# A nanobody against a bacterial GIY-YIG nuclease family protein

The surface this nanobody covers is a helical face of a bacterial GIY-YIG nuclease family protein, bordered by a short strand and a loop. It mixes exposed hydrophobic side chains with charged ones. Every structure and every effect on binding described here is computed, not measured.

Target: MRRDRRSLIREFKETPRPAGVYRVHNTKNDRSLVGSSANLPGILNRHRFALENGSHLDKQLQADWNRHGAKAFEFEVLDELDLHDDPGFDPTDDLGVLRRMWTEKLVASGARLYKESFRGL

Starting nanobody: QVQLQESGGGLVQAGGSLRLSCAASGSIGRILSTDWDRQAPGKQRELVATIFGNGRTLYADSVKGRFTISRDNAKNTVYLQMNSLKPEDTAVYYCNAEVYYRGVGTENYWGQGTQVTVSS

Structure prediction before any mutation:
Amino acid sequence: MRRDRRSLIREFKETPRPAGVYRVHNTKNDRSLVGSSANLPGILNRHRFALENGSHLDKQLQADWNRHGAKAFEFEVLDELDLHDDPGFDPTDDLGVLRRMWTEKLVASGARLYKESFRGL
Amino acid sequence: QVQLQESGGGLVQAGGSLRLSCAASGSIGRILSTDWDRQAPGKQRELVATIFGNGRTLYADSVKGRFTISRDNAKNTVYLQMNSLKPEDTAVYYCNAEVYYRGVGTENYWGQGTQVTVSS
Repeated sequence: MRRDRRSLIREFKETPRPAGVYRVHNTKNDRSLVGSSANLPGILNRHRFALENGSHLDKQLQADWNRHGAKAFEFEVLDELDLHDDPGFDPTDDLGVLRRMWTEKLVASGARLYKESFRGL
Repeated sequence: QVQLQESGGGLVQAGGSLRLSCAASGSIGRILSTDWDRQAPGKQRELVATIFGNGRTLYADSVKGRFTISRDNAKNTVYLQMNSLKPEDTAVYYCNAEVYYRGVGTENYWGQGTQVTVSS
């Protein structure tokens, strides 16, 4: 029996998406792109798609992808933000704080980051 | 307000071990990270290790494999286990906590420091 389309849409909208901080890690030179998103699976897919199509905004990351290939890169979640139960909650400020902190600690530990990691910081 | 108290420093021979403690007390918001930093005479303060709220850790290259940062949430205490100590590890060690308060932002709290001296 096919499930009703409205039931599937309601279930999808009620499922929280993970929000937090992510990394696209170049294992050949230990350089990373770090960012945050209210939708971690979505942003990681967007990065992968852009890199696969040669259209990524970070030109150096794109060049490294073209040179070393997809298998050299790891896509991972560094941290997750616990979302509130309030459907109107806007996590923008909390995500900004978390992203800045992760970026600063990574740099302080000696990590090298791609330029787009710092946009808006 | 958060107060941080370091302990466990001292004099040790090269190759030895020490465990530093950083105990947190007071009106604790959300702790985003706790660091150990160090400063040797005439040098800039440098990050040694970080433990994040989610338990992930970072280490400076100079201490990887020798130092371990950990946390005991029941005691609100972060530890730095320092093994295979070298004279180059001689410094004052400071703990730092970055704490988030919703509506305010982040605040950094520092301990007073504890001296570690490694003799050859």

Numbering runs sequentially along each chain, not by an antibody scheme. Mutations are always in the binder, and each trial builds on the incumbent, the best design so far.

## Around the target's Met101 and Lys105

Trial 1 puts alanine in place of Ser33, which grazes the target's Met101 and Lys105, and aspartate in place of Asn108, which has no steady contact. Honestly, the mutant looks like a long step backward in predicted binding. It cannot be placed reliably on the target, and such sparse contacts don't explain why.

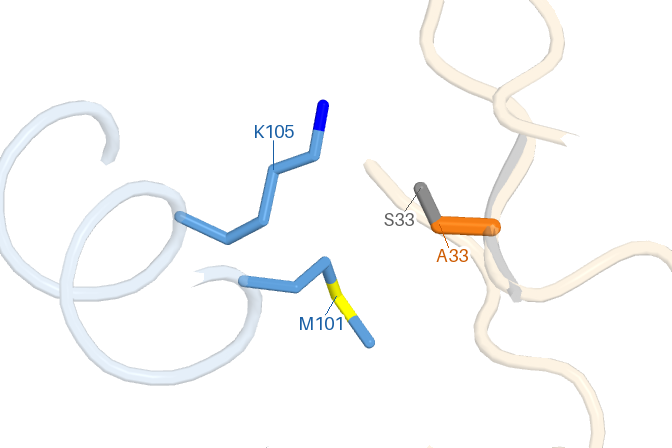
Alanine in place of Ser33, overlaid on the earlier pose near the target's Met101 and Lys105, with the old side chain gray, the new one orange and target residues blue. Each close-up shows one of several predicted models, with close polar atoms joined by dashes; the description keeps to bonds found in a majority of the models.

Trial 2 has valine in place of Glu98 and serine in place of Thr106. Glu98 brushes the target's Arg100, Met101 and Lys105, and Thr106 its Val97 and Arg100. Introduced into the incumbent, the pair produces no net change in predicted binding. The valine settles against Met101 and the serine skims Val97, apparently too little to matter.

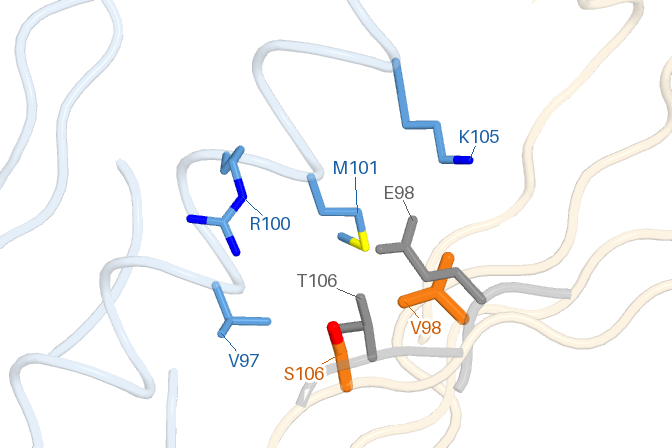
Valine in place of Glu98 and serine in place of Thr106, with the target's Val97, Arg100, Met101 and Lys105.

## CDR2 and its neighbours

Trial 3 brings leucine in place of Asn54, phenylalanine in place of Arg102 and arginine in place of Thr106. Asn54 hydrogen-bonds to the target's Leu78 backbone and Asp79, Arg102 bonds to its His84 and leans on its Phe89, and Thr106 is peripheral. Predicted affinity is severely compromised, and no credible pose emerges. Neither hydrophobic side chain can donate the old hydrogen bonds, a plausible cause.

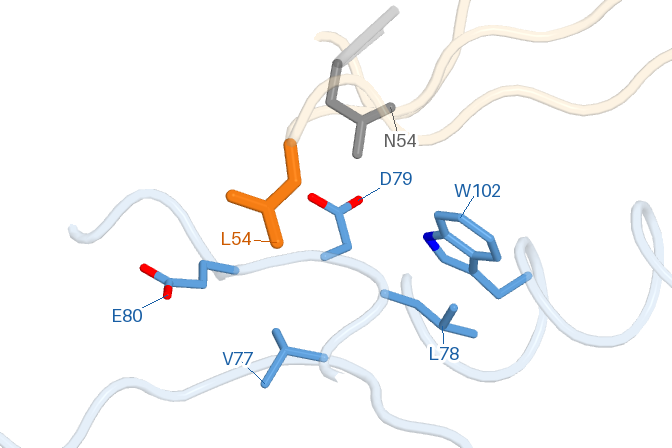
Leucine in place of Asn54, beside the target's Leu78 and Asp79.

Trial 4 tries tyrosine in place of Ser33, beside the target's Met101, and phenylalanine in place of Leu58, which rests on the target's Lys105, Leu106 and Ser109. The predicted binding outlook is strongly negative. The docking becomes uncertain, perhaps because either ring crowds the helix.

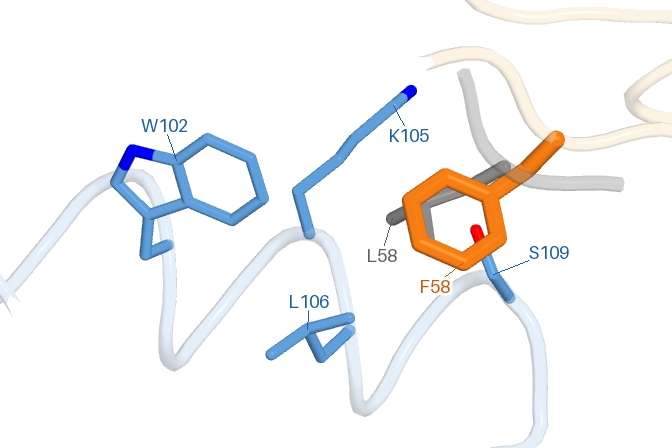
Phenylalanine in place of Leu58, with the target's Lys105, Leu106 and Ser109.

Trial 5 revisits those sites with threonine in place of Ser33 and valine in place of Leu58. It adds phenylalanine in place of Tyr100, which hydrogen-bonds to the target's Asp94. The modelled interaction loses much of its strength against the incumbent, with no dependable pose. Valine may fit the helix poorly, though the other mutations could equally be responsible.

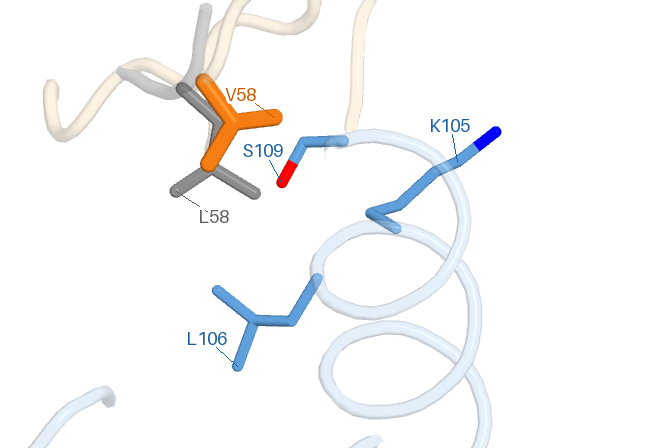
Valine in place of Leu58, with the target's Lys105, Leu106 and Ser109.

Trial 6 combines glycine in place of Ser33, leucine in place of Phe52 and valine in place of Arg102. Ser33 and Arg102 sit as before, while Phe52 lies across the target's Met101, Trp102 and Lys105. This mutant looks like a major step backward in the prediction, with no settled placement. Shrinking both the central ring and the arm reaching the target's loop probably sacrifices too much surface.

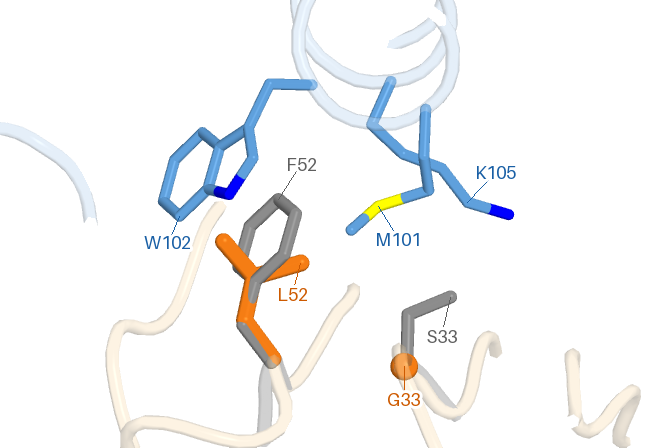
Leucine in place of Phe52 and glycine in place of Ser33, overlaid on the earlier pose with the target's Met101, Trp102 and Lys105.

Trial 7 has isoleucine in place of Arg56, serine in place of Val104 and serine in place of Thr106. Arg56 bonds to the target's Val77 and Leu78 backbone and lies against its Trp102. Val104 has no steady partner, and Thr106 only light ones. The mutations produce a predicted gain in binding, and all are carried forward. Ile56 keeps just the Trp102 contact, Ser104 stays free, Ser106 hydrogen-bonds to the target's Arg100, and the binder's Ser33 closes onto Met101. A compact hydrophobe may suit the indole, but the credit cannot be divided.

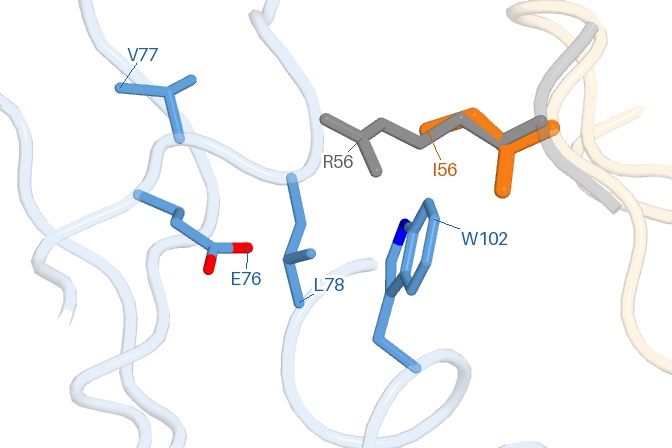
Isoleucine in place of Arg56, with the target's Val77, Leu78 and Trp102.

Trial 8 uses leucine in place of Phe52 and valine in place of Leu58, both lying on the target's helix, plus phenylalanine in place of Tyr59, which grazes the target's Ser109. Predicted affinity drops sharply, and the pose is unresolved. Trimming both helix contacts seems likelier to blame than removing a peripheral hydroxyl.

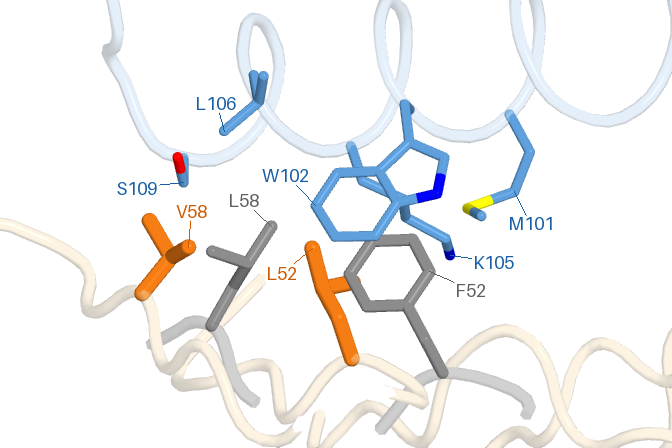
Leucine in place of Phe52 and valine in place of Leu58, along the target's Met101, Trp102, Lys105, Leu106 and Ser109.

## The target's Asp94 and Asp79

Trial 9 puts serine in place of Arg30, which now forms a salt bridge with the target's Asp94. It also has phenylalanine in place of Glu98, which pairs with the target's Arg100 and touches its Met101. The predicted outlook is negative. Phe98 covers Val97 and Met101, but both salt bridges go, and the binder's Tyr100 lets go of Asp94 and Val97. Releasing Asp94 may cost more than the ring earns.

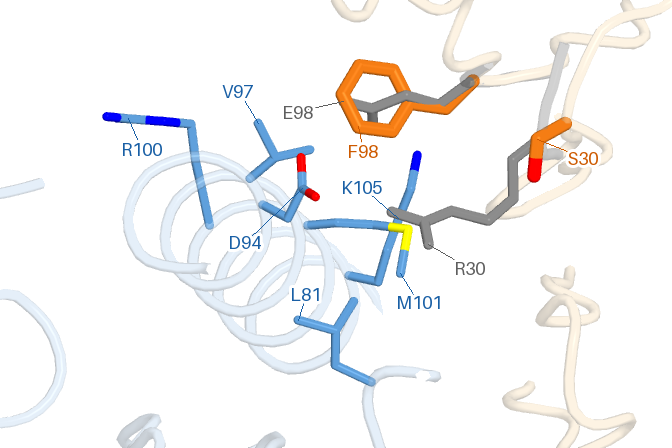
Phenylalanine in place of Glu98 and serine in place of Arg30, with the target's Asp94, Val97, Arg100 and Met101.

Trial 10 tests arginine in place of Asn54, the partner of the target's Leu78 backbone and Asp79, and glycine in place of Leu58 on the target's helix. The computed interaction is far weaker than the incumbent's, and no trustworthy pose appears. Arginine may be too long for the strand, and glycine leaves nothing to cover the helix.

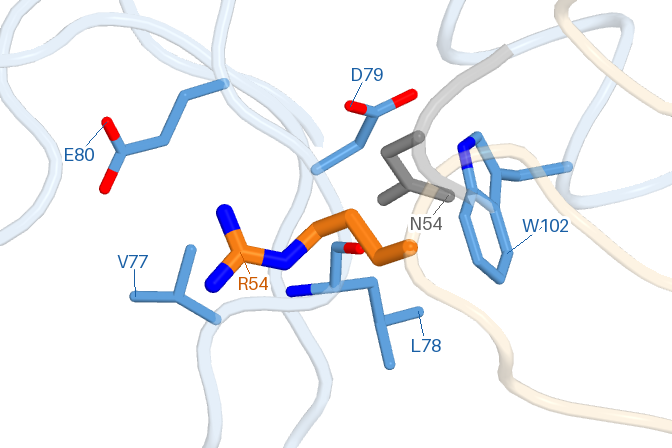
Arginine in place of Asn54, beside the target's Leu78, Asp79 and Glu80.

Trial 11 again has phenylalanine in place of Glu98, the partner of the target's Arg100 and Met101. This time it comes with leucine in place of Tyr100, which bonds to the target's Asp94 and contacts its Val97. Honestly, the mutant looks like an improvement in predicted binding, and it becomes the incumbent. Phe98 covers Val97 and Met101, while Leu100 lies against Asp94 and Val97. The binder's Arg30 moves to the target's Asp79 and Glu80 backbone as Asn54 releases Asp79, and Ser33 shifts to Lys105. Set against trial 9, this suggests that the ring's value depends on its neighbours.

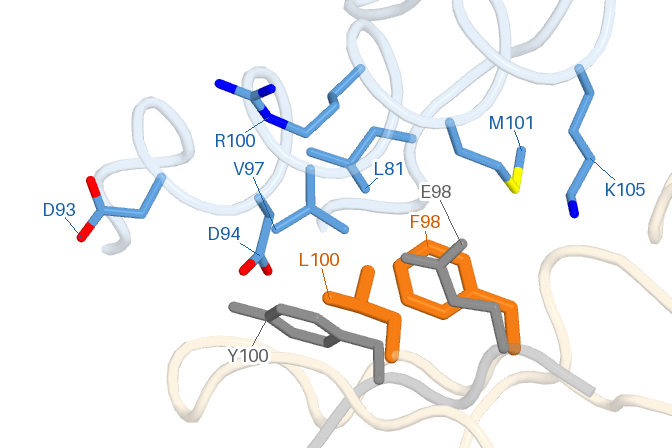
Leucine in place of Tyr100 and phenylalanine in place of Glu98, with the target's Asp94, Val97, Arg100 and Met101.

## The strand edge and the adjoining helix

Trial 12 takes serine in place of Arg30, now at the target's Asp79 and Glu80, and asparagine in place of Ile56, which touches the target's Trp102. Together they produce no net change in modelled binding. Ser30 has no steady contact, but Asn56 bonds to the target's Leu78 backbone and the binder's Asn54 regains Asp79. These bonds may offset the lost salt bridge and some lost packing.

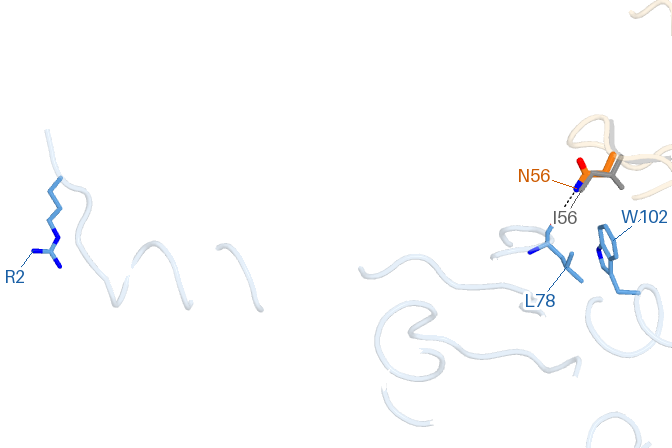
Asparagine in place of Ile56, with the target's Leu78 and Trp102.

Trial 13 has lysine in place of Asn54, which bonds to the target's Leu78 backbone, and valine in place of Ser106, which touches the target's Val97. Predicted affinity is badly compromised. Lys54 only skims the target's Asp79 and Glu80. Val106 keeps Val97, but the binder's Phe98 and Leu100 lose it, and its Arg102 leaves Phe89. The strand seems to need a well-placed hydrogen bond more than an opposite charge.

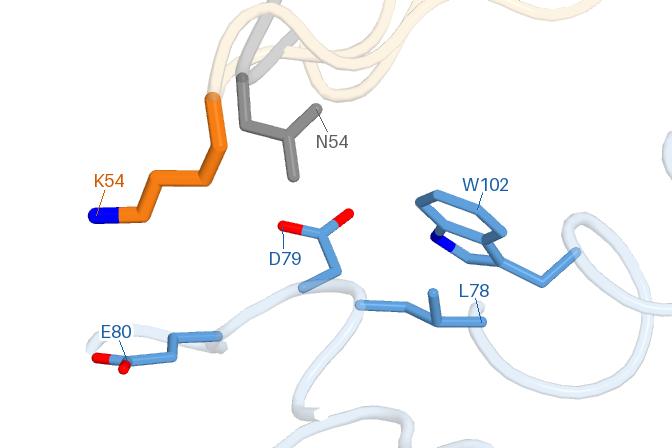
Lysine in place of Asn54, beside the target's Leu78, Asp79 and Glu80.

Trial 14 pairs alanine in place of Ser33, against the target's Lys105, with serine in place of Gly53, which has no steady contact. The predicted outlook is positive, and both are carried forward. Ala33 keeps Lys105, and Ser53 finds no partner. The binder's Leu47 regains the target's Ser109, while Arg30 leaves Asp79 and Glu80, and Leu32 leaves Leu98. These shifts don't explain the gain. Alanine also appeared in trial 1, so its partner or background presumably mattered there.

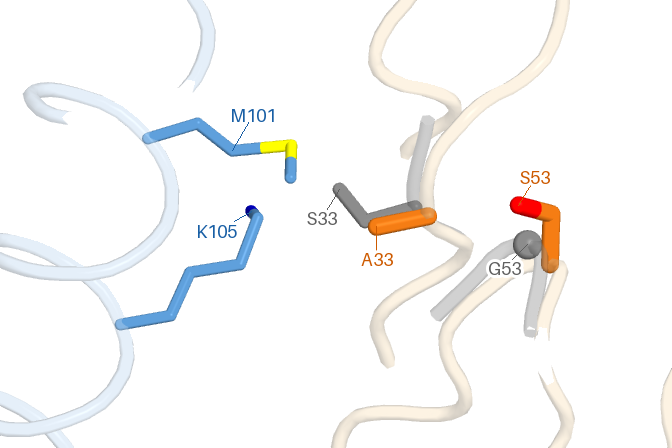
Alanine in place of Ser33 and serine in place of Gly53, with the target's Met101 and Lys105.

Trial 15 introduces arginine in place of Leu32, which rests on the target's Met101, and aspartate in place of Ser106, which grazes the target's Val97. The modelled interaction keeps the incumbent's strength. Arg32 reaches the target's Asp79 and Glu80 backbone while lying along Leu98 and Met101, and Asp106 pairs with the target's Arg100. The cost of stripping water from these charges may cancel the new salt bridges.

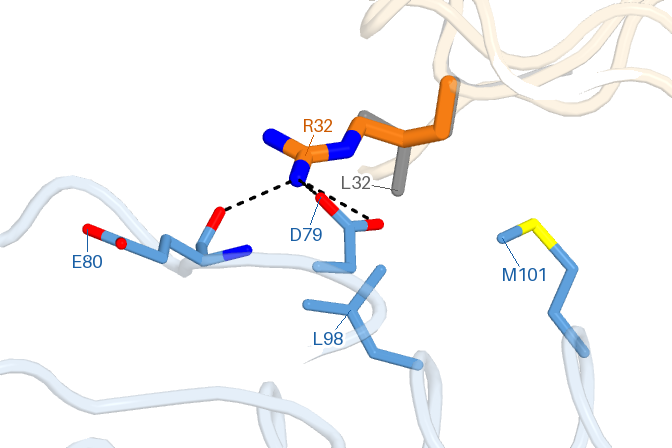
Arginine in place of Leu32, with the target's Asp79, Glu80, Leu98 and Met101.

Trial 16 has valine in place of Ile56, threonine in place of Tyr59 and serine in place of Gly103. Ile56 contacts the target's Trp102, Tyr59 brushes its Ser109, and the Gly103 backbone bonds to its Asp94. The mutant looks like a step backward in predicted binding. Val56 and Thr59 keep the old contacts, but Ser103 merely grazes Asp94. Glycine may permit a backbone shape that serine disfavors.

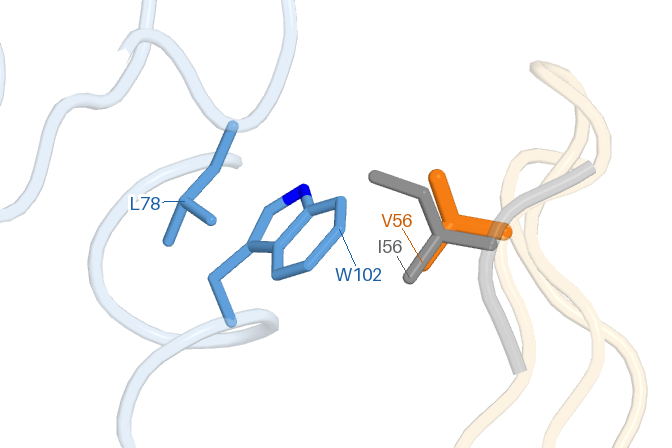
Valine in place of Ile56, with the target's Leu78 and Trp102.

Trial 17 combines valine in place of Leu32, tyrosine in place of Asp35 and phenylalanine in place of Leu100. Leu32 touches the target's Met101, Asp35 forms a salt bridge with its Lys105, and Leu100 meets its Asp94 and Val97. The mutations produce a large predicted loss in binding. The pose shifts, taking Val32 off Met101 and bringing Phe100 to the target's Leu81, Asp94 and Leu98. Tyr35 lies against Lys105, displacing the charge pair, and the binder's Ala33, Ile56 and Leu58 lose helix contacts. Added bulk and the missing salt bridge are both plausible causes.

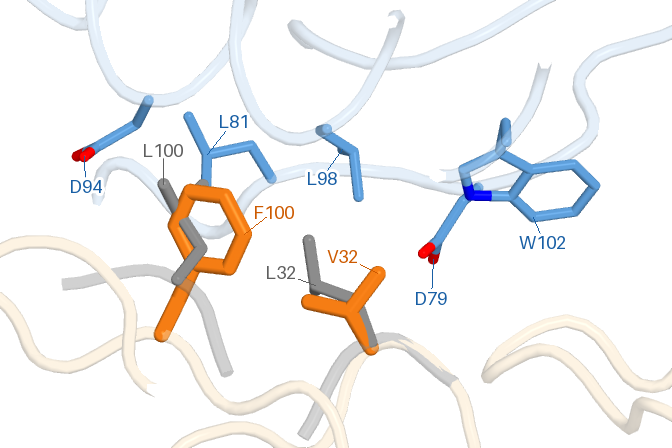
Phenylalanine in place of Leu100 and valine in place of Leu32, with the old binder overlaid on the new pose near the target's Asp79, Leu81, Asp94, Leu98 and Trp102.

## The whole interface

The best design comes from trial 14 and carries Ala33, Ser53, Ile56, Phe98, Leu100, Ser104 and Ser106. It is predicted to bind far better than the start, with a confidently modelled interface.

Final nanobody: QVQLQESGGGLVQAGGSLRLSCAASGSIGRILATDWDRQAPGKQRELVATIFSNGITLYADSVKGRFTISRDNAKNTVYLQMNSLKPEDTAVYYCNAFVLYRGSGSENYWGQGTQVTVSS

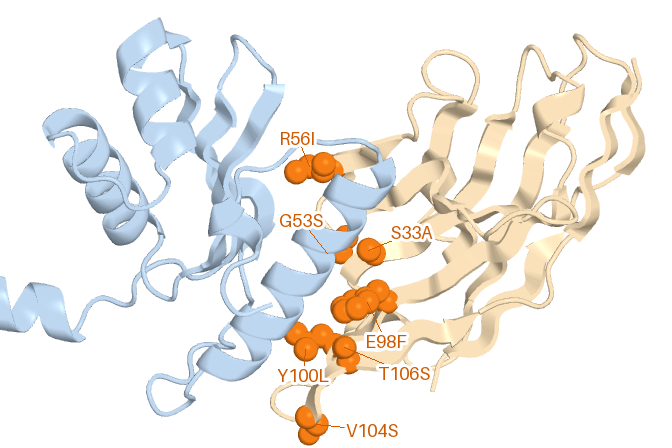
The final complex, with the target pale blue, the binder pale orange and the side chains that differ from the start as orange spheres.

The predictions favor hydrophobic cover along the target's helix. The binder's Phe52 spans Met101, Trp102 and Lys105, flanked by Leu32 and Ile56, and its Leu58 and Leu47 cover the end near Ser109. Its Phe98 and Leu100 work as a pair around the target's Val97, and a small residue at binder position 33 fits beside Lys105.

They also favor keeping specific polar anchors: the binder's Asp35 to the target's Lys105, Asn54 to the Leu78 backbone, the Gly103 backbone to Asp94, and Arg102 to Asp86, alongside His84 and Phe89.

Binder positions 32, 56 and 106 accept some variety, though extra salt bridges bring no predicted gain. The changes to avoid are replacing Asp35, Phe52, Asn54, Leu58, Arg102 or Gly103, and putting phenylalanine at binder position 100. Every such variant fares worse in the predictions, but each carries other mutations too, so the blame at any one position remains an inference.